The binder covers a mixed surface on a DUF218 domain-containing protein: a loop where leucines and a tryptophan sit beside two aspartates, and neighboring helices and loops that offer aromatic, polar and charged side chains. It is a 66-residue minibinder that meets this surface mainly with two helices.

Target sequence: MLLDPETLRLSQLIWDYHHVNHLLSPADCILALGSHDTRVAERAAELFLEGFAPLLIFSGGLGRLTDDLWDEPEADKFARIARDLGVPADKILTENRSTNTGENIALTYALLQQHQIPVKRLILVQKPYMERRTFATFMKQWPGEPVEISVTSPQISFADYPNHEISQEMVINIMLGDLQRIRLYPPKGFQIYQDIPEEVWSAYEQLVRKGFTSHLMPEN

Starting binder sequence: SSEGEVRKITREQAEELIEKFFEREARLLARFKSSPGASPVSIEQFLDDIYERFLDLLDYIKVRLR

Predicted starting complex, target first:
Amino acid sequence: MLLDPETLRLSQLIWDYHHVNHLLSPADCILALGSHDTRVAERAAELFLEGFAPLLIFSGGLGRLTDDLWDEPEADKFARIARDLGVPADKILTENRSTNTGENIALTYALLQQHQIPVKRLILVQKPYMERRTFATFMKQWPGEPVEISVTSPQISFADYPNHEISQEMVINIMLGDLQRIRLYPPKGFQIYQDIPEEVWSAYEQLVRKGFTSHLMPEN
Amino acid sequence: SSEGEVRKITREQAEELIEKFFEREARLLARFKSSPGASPVSIEQFLDDIYERFLDLLDYIKVRLR
């Protein structure tokens, strides 16, 4: 289905806002978060092979209900992808018990403690439209000593991101839900506060009026 | 891509996904209850996470059910 130009223009503003545009520099480890999008694993493997960190960690204890191997943790699937791309197995750690973002953080931290791996710099890899939400959650919930966190993603445009698994309409709905949570989650203690420019929030409101509401939380 | 159209599912396939969802969420809830003082995840955050997973499933079904 073709989306009209105004919907695409408004959605591009939301897509751009979700990107934190962090400059990457060598880090102590790369942490990739599990999801349906295996391109996240590919991006993380690329960064490792380019020398951005000596250690690659995958976190995610749930599988996709729509997969034949739905009980395989996403971290394990991502680790397999990284090995197939040439990352040495002894440079990969997996945290495969987490069932939510808070556990991604807490159990990854515990894994690093168990292995006595000090971390001052961490590169996070996530889906493109989740960079900002991931940054805000990690900055709020990281339990250890302060770390420098940079977030990145598969370097794919809004136009090219949809595929046979996720339509552009689905991406818009998810992005609006994620933006709504950027506003709703800081008072709950789940994320740090992040400013939302008036132009971005106006685009959100216009897209909600157009009916892109399937990922919104109820308010009031 | 030339393969951009999503694959449809039957009503029976959608029912099976819903059953798998509730079975898994029941196991996650049981684990959450048996691990007092586990990670900093509060009951409020746990419930919001269930809601997000449910929305993902509903969106998958809504687009594909035919």
């Amino acid at each position: 289905m073709l989306l009209d130009p105004e919907t695409l223009r408004l959605s591009q503003l939301i897509w751009d806002y979700h990107h934190v545009n962090h400059l990457l520099s060598p880090a102590d480890c790369i942490l990739a978060l599990g999801s349906h999008d295996t391109r996240v694993a590919e991006r993380a493997a690329e960064l490792f092979l380019e020398g951005f960190a000596p250690l690659l960690i995958f976190s995610g204890g749930l599988g996709r209900l729509t997969d034949d191997l739905w009980d395989e943790p996403e971290a394990d699937k991502f680790a397999r992808i990284a090995r197939d791309l040439g990352v040495p197995a002894d440079k990969i750690l997996t945290e495969n018990r987490s069932t939510n973002t808070g556990e991604n953080i807490a159990l990854t931290y515990a894994l690093l403690q168990q292995h006595q791996i000090p971390v001052k710099r961490l590169i996070l890899v996530q889906k493109p439209y989740m960079e900002r939400r991931t940054f805000a959650t990690f900055m709020k919930q990281w339990p250890g000593e302060p770390v420098e966190i940079s977030v990145t993603s598969p370097q794919i445009s809004f136009a090219d991101y949809p595929n046979h698994e996720i339509s552009q309409e689905m991406v818009i709905n998810i992005m609006l839900g994620d933006l709504q949570r950027i506003r709703l989650y800081p008072p709950k203690g789940f994320q740090i506060y992040q400013d939302i420019p008036e132009e971005v929030w106006s685009a959100y409101e216009q897209l909600v009026r157009k009916g892109f509401t399937s990922h919104l939380m109820p308010e009031n | 891509s030339s393969e951009g159209e999503v694959r449809k599912i039957t009503r029976e396939q959608a029912e099976e996904l819903i059953e798998k969802f509730f079975e898994r969420e029941a196991r996650l809830l049981a684990r959450f209850k048996s691990s007092p003082g586990a990670s900093p995840v509060s009951i409020e955050q746990f419930l919001d996470d269930i809601y997000e997973r449910f929305l993902d499933l509903l969106d998958y079904i809504k687009v594909r059910l035919r």

All structures and binding outcomes here are computed, with no measurements behind them. Each trial is compared with the baseline, the best design so far.

## Trial 1: Glu16Arg

Glu16, in the binder's first helix, has no lasting contact with the target. What does reversing its charge with Glu16Arg do?

Result: Predicted affinity increases, and the change enters the baseline. Arg16 lies against the target's Asp68 and forms a salt bridge with it, while the binder's Arg7 pairs with target Asp67. This acidic loop probably suits a positive neighbor better than a negative one.

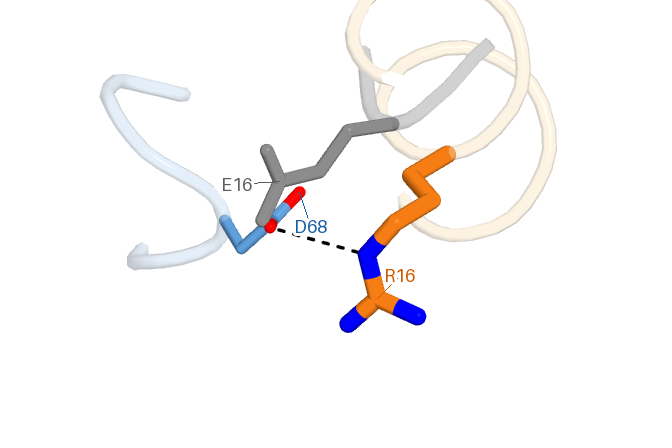
Glu16Arg beside target Asp68, with the old side chain in gray, the new one in orange and the target in blue. These views use one predicted model apiece and draw its polar contacts as dashes; the text goes by what most predictions agree on, which may be fewer bonds.

## Trial 2: Leu17Gln + Leu28Val

In the first helix, Leu17 rests on the target's Leu65, and Leu28 on its Thr99. How does Leu17Gln + Leu28Val fare?

Result: Predicted affinity is about the same, so the baseline stays. Gln17 only grazes the target loop, while Val28 still reaches Thr99. The binder's Phe21 and Arg24 pick up contact with Leu65, which may compensate.

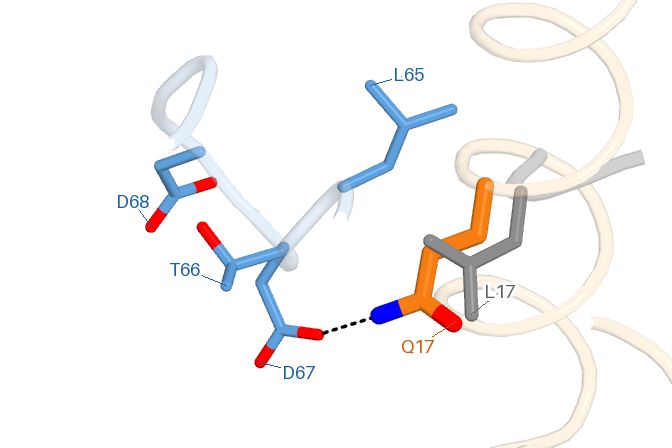
Leu17Gln with target Leu65, Thr66, Asp67 and Asp68.

## Trial 3: Glu5Gln + Arg31Tyr

Binder loop residue Glu5 brushes the target's His164. Arg31, in the first helix, forms a salt bridge with target Glu103 and a hydrogen bond to the backbone of target Arg97, close to that residue's positive charge. What comes of Glu5Gln + Arg31Tyr?

Result: The pair leaves predicted binding much as it was and is not kept. Gln5 still brushes His164, and Tyr31 finds no stable partner. Arg31's attractions may have been offset by repulsion from Arg97.

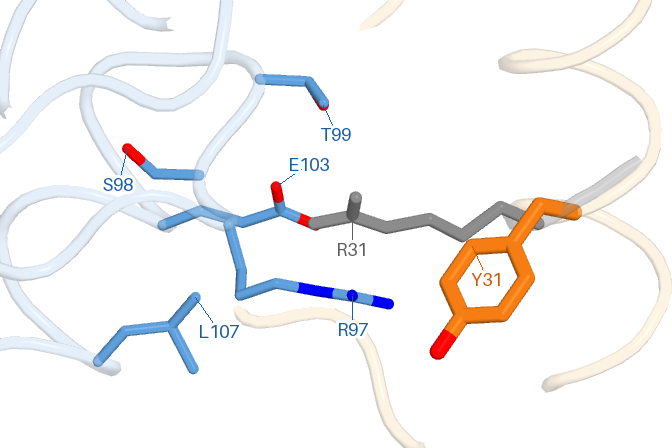
Arg31Tyr with target residues including Arg97, Thr99 and Glu103.

## Trial 4: Arg24Asp

From the first helix, Arg24 lies against the target's Leu62 and Trp70 and hydrogen-bonds to the backbone of its Gly63. What is the effect of Arg24Asp?

Result: The change is predicted to weaken binding and is dropped. Asp24 holds none of those contacts, and the binder's Arg7 and Arg16 lose their salt bridges. Aspartate is probably too short to reach the hydrophobic residues, and its charge may be unwelcome near the acidic loop.

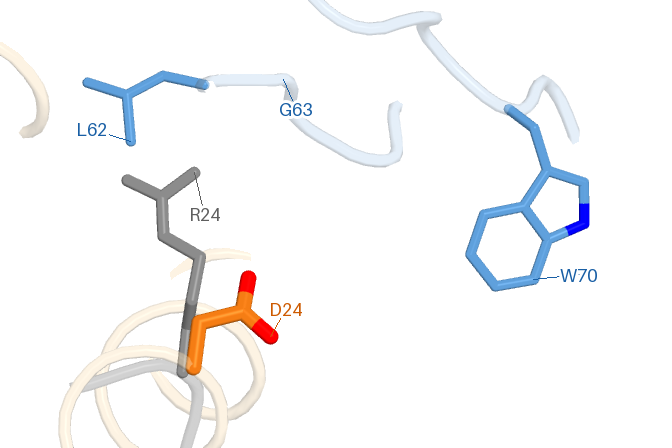
Arg24Asp with target Leu62, Gly63 and Trp70.

## Trial 5: Arg24Lys + Arg31Gln

The binder's Arg24 touches target Leu62, Gly63 and Trp70, and its Arg31 engages target Arg97 and Glu103. What happens with Arg24Lys + Arg31Gln?

Result: Predicted affinity holds roughly steady, and the baseline stands. Lys24 retains only Trp70, while Gln31 makes no consistent contact. Neither arginine's hydrogen bond appears essential.

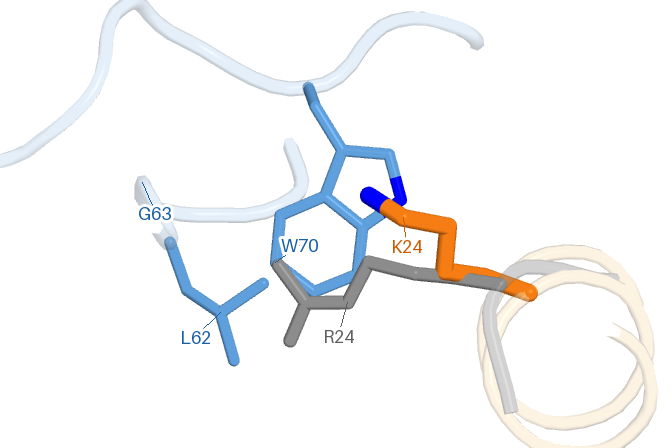
Arg24Lys with target Leu62, Gly63 and Trp70.

## Trial 6: Arg16Lys

The binder's Arg16 rests against target Asp68 in a salt bridge. How does Arg16Lys, which preserves the charge, compare?

Result: There is little difference in predicted affinity, and arginine stays. Lys16 has no persistent target contact, so the gain in the first trial may owe more to replacing a negative charge with a positive one than to a particular salt bridge.

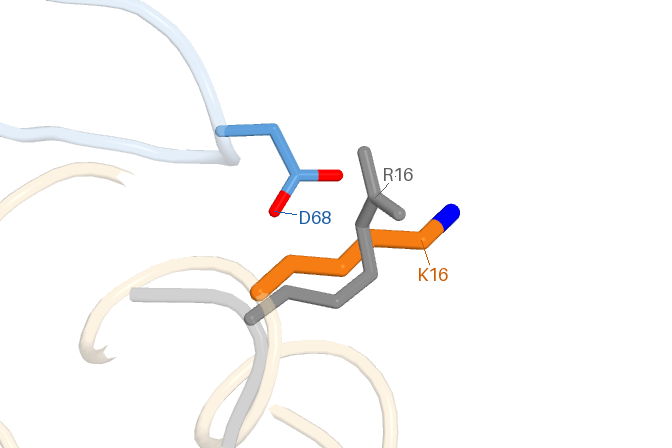
Arg16Lys beside target Asp68.

## Trial 7: Leu17Ile

The binder's Leu17 sits on target Leu65. What does Leu17Ile, which branches closer to the backbone, do?

Result: Predicted binding is essentially unchanged, and the change is set aside. Ile17 touches target Thr66 and Asp67 instead, while the binder's Phe21 takes up Leu65. This looks like an even exchange of contacts.

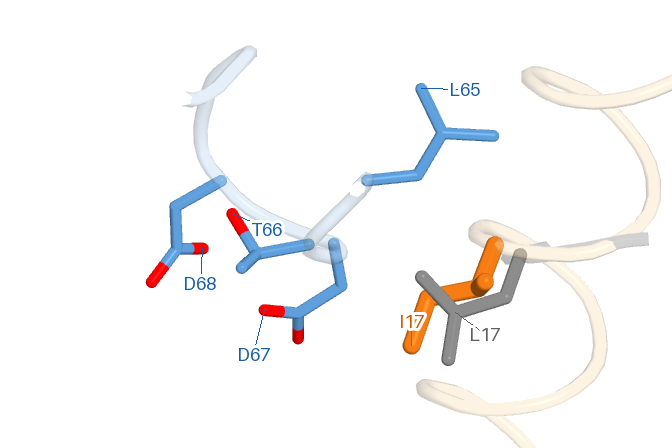
Leu17Ile with target Leu65, Thr66, Asp67 and Asp68.

## Trial 8: Leu17Met

Leu17Met puts a longer, unbranched side chain where the binder's leucine meets target Leu65. How does the design respond?

Result: The change is predicted to strengthen binding and joins the baseline. Met17 keeps Leu65 and adds target Thr66 and Asp68, perhaps because a flexible chain can follow the loop's contour. Elsewhere, binder Lys20 gains a hydrogen bond to the Asp68 backbone, and binder Phe32 and Val41 meet target Glu103 and Phe190, respectively. The binder's Arg7 and Arg31 lose their salt bridges.

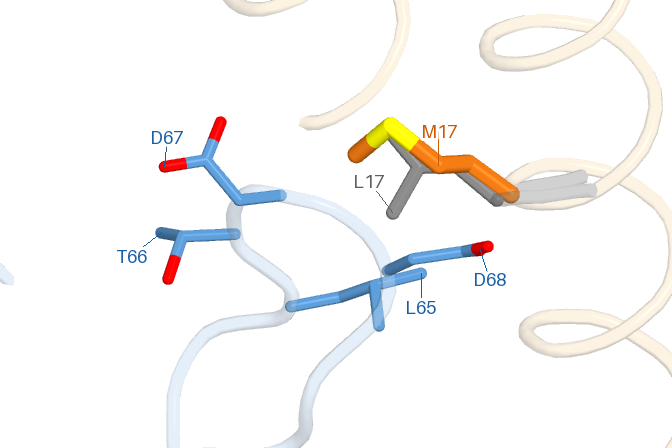
Leu17Met with target Leu65, Thr66, Asp67 and Asp68.

## Trial 9: Gly37Leu + Asp48Ala

Gly37, in the loop between the binder's helices, has no regular target partner. Asp48, in the second helix, touches target Tyr185 and forms a salt bridge with target Lys188. What follows from Gly37Leu + Asp48Ala?

Result: Predicted affinity increases, and both changes are carried forward. Leu37 reaches the target's Ala106, while Ala48 keeps Tyr185 but gives up the salt bridge. Binder Lys20 also gains a salt bridge with target Asp68. The added hydrophobic contact could help, as could alanine's preference for helices, but this trial cannot separate them.

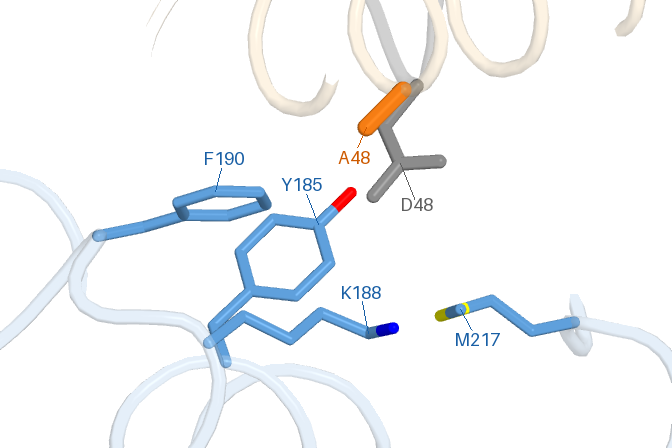
Asp48Ala with target Tyr185, Lys188, Phe190 and Met217.

## Trial 10: Leu37His

The binder's Leu37 now leans on target Ala106. What does the more polar Leu37His do?

Result: Predicted affinity hardly moves, and leucine remains. His37 loses the Ala106 contact, which suggests that this contact alone does not explain the previous gain.

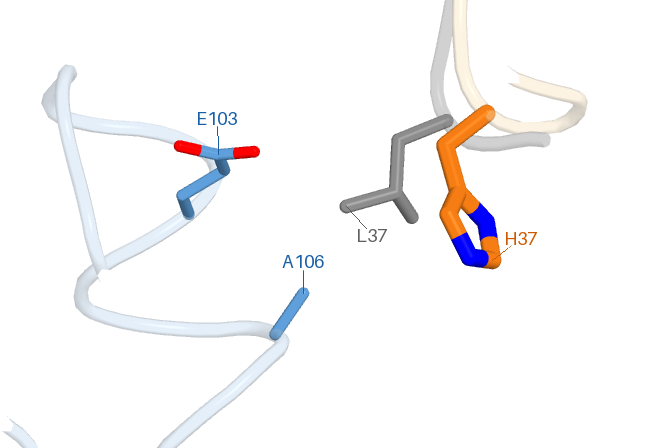
Leu37His with target Glu103 and Ala106.

## Trial 11: Arg24Val

In the current baseline, binder Arg24 rests only on target Trp70. How does the small, uncharged replacement in Arg24Val fare?

Result: Binding is predicted to be about as strong, and the baseline is retained. Val24 still touches Trp70, so a positive charge seems optional. Arginine, lysine and valine all offer the ring some nonpolar surface, whereas aspartate offers little and brings a negative charge.

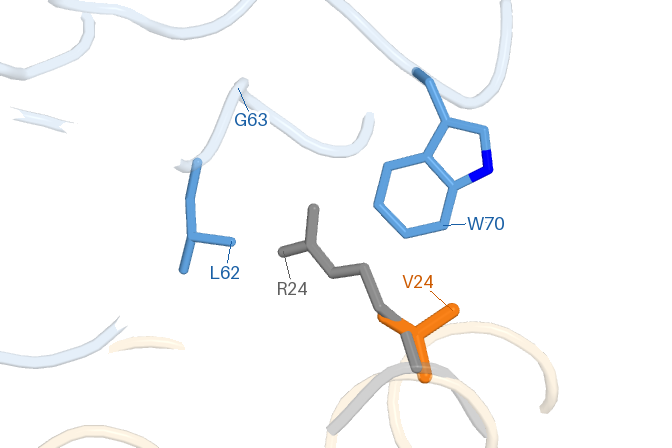
Arg24Val with target Leu62, Gly63 and Trp70.

## Trial 12: Ala48His + Arg53Tyr

In the second helix, Ala48 touches target Tyr185, while Arg53 lies against target Leu62 and hydrogen-bonds to the backbone of target Thr99. What is the effect of Ala48His + Arg53Tyr?

Result: Predicted affinity decreases sharply, and the pair is dropped. His48 contacts the target's Tyr185, Lys188, Phe190 and Met217, and Tyr53 moves to its Arg64 and Asn100. The binder shifts position, and its Met17, Lys20 and Arg24 lose contacts with the acidic loop. The rings may not fit the original arrangement, though neither change can be blamed alone.

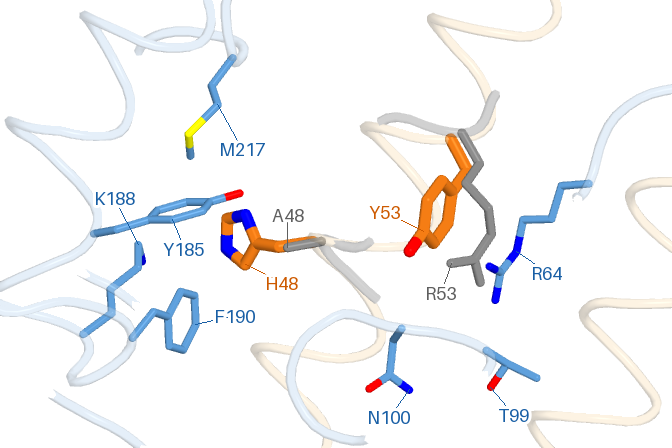
Ala48His + Arg53Tyr with target Arg64, Thr99, Asn100, Tyr185, Lys188, Phe190 and Met217.

## Trial 13: Asp56Lys

Asp56, in the binder's second helix, only skims the target's His215. What does reversing its charge with Asp56Lys do?

Result: The change is predicted to weaken binding greatly, so aspartate stays. Lys56 sits near the target's Lys127, and the binder's Met17, Lys20 and Leu28 lose contacts. Repulsion between the lysines is the likely cause, since charge can matter even where direct contact is slight.

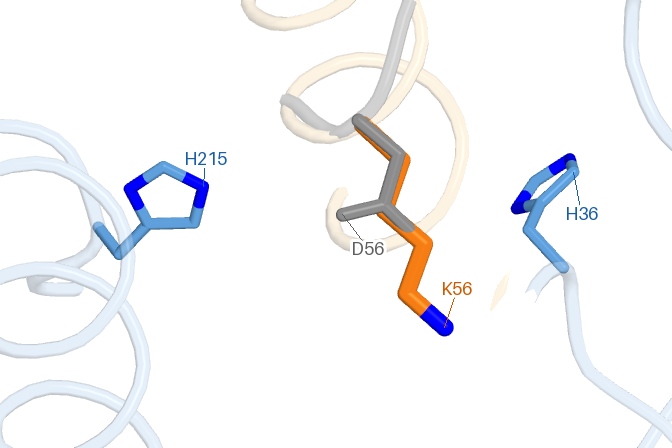
Asp56Lys with target His36 and His215.

## Trial 14: Gly4Tyr

Gly4, in the binder's opening loop, makes glancing contact with target His164. What happens when Gly4Tyr adds a ring?

Result: Predicted affinity stays about level, and glycine is kept. Tyr4 also just grazes His164, so its bulk apparently adds little to the interface.

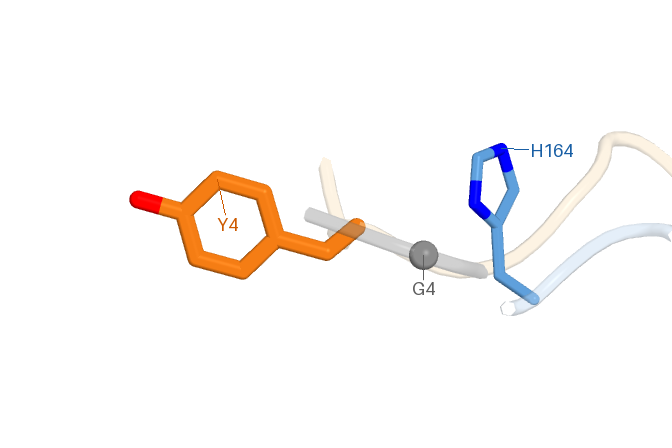
Gly4Tyr beside target His164.

## Trial 15: Arg7His + Gln45Met

Binder loop residue Arg7 again has a salt bridge with target Asp67 in this baseline. Gln45, in the second helix, touches the target's Thr101 and Phe190 and hydrogen-bonds to its Gln141. How does Arg7His + Gln45Met compare?

Result: No clear shift in predicted affinity appears, and neither change is kept. His7 hydrogen-bonds to Asp67, and Met45 lies against the same residues as glutamine did. Keeping those partners may make up for the altered chemistry.

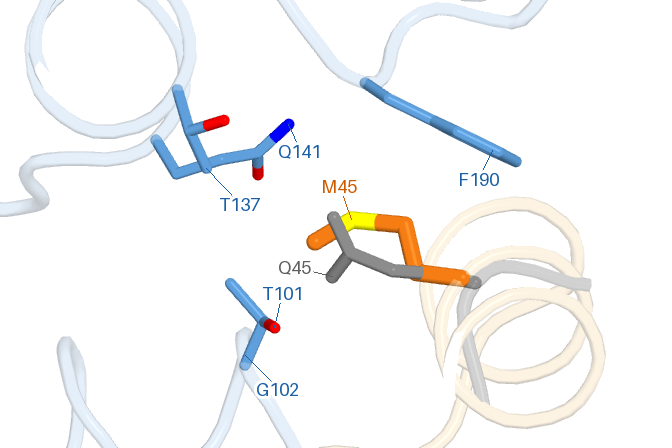
Gln45Met with target residues including Thr101, Gln141 and Phe190.

## Trial 16: Val41Ile

Val41, in the second helix, sits against target Phe190. What does the extra carbon of Val41Ile do?

Result: Predicted binding remains similar, and valine stays. Ile41 meets the same ring and finds no new partner, which probably explains the tie.

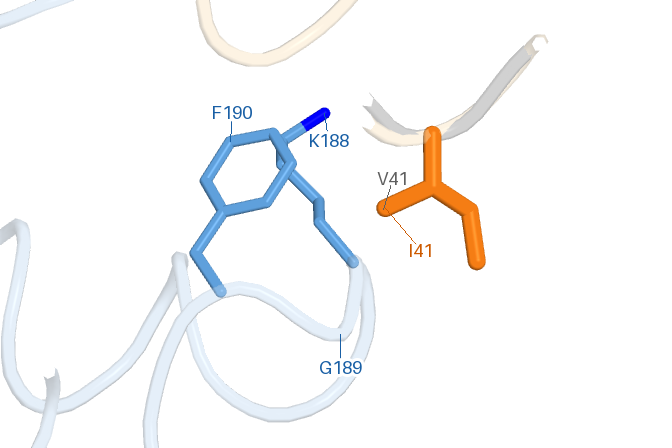
Val41Ile with target Lys188, Gly189 and Phe190.

## The best design and its lessons

The best design carries Glu16Arg + Leu17Met + Gly37Leu + Asp48Ala. Its predicted affinity is far higher than that of the starting binder, and its interface is modelled with confidence.

Final binder sequence: SSEGEVRKITREQAERMIEKFFEREARLLARFKSSPLASPVSIEQFLADIYERFLDLLDYIKVRLR

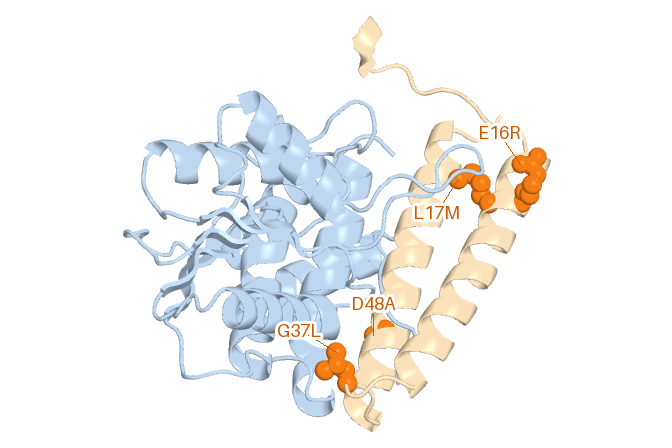
The final complex, with the target in pale blue, the binder in pale orange and side chains that differ from the start as orange spheres.

Along the target's acidic loop, the predictions favor arginine or lysine at binder position 16, methionine at 17 against target Leu65, and a side chain at 24 that can rest on target Trp70. They also favor leucine at 37 together with alanine at 48, although histidine serves about as well at 37. Binder positions 4, 5, 7, 28, 31, 41 and 45 tolerate the replacements tried.

The second helix supplies much of the remaining modelled interface. Its Asp49 hydrogen-bonds to target Thr101, its Glu52 pairs with target Arg133 and Arg181, and its Asp59 hydrogen-bonds to target His215, though no trial tests these positions. The predictions favor keeping binder Arg53 and Asp56, and avoiding aspartate at 24, a positive charge at 56, and bulky rings at 48 and 53 together.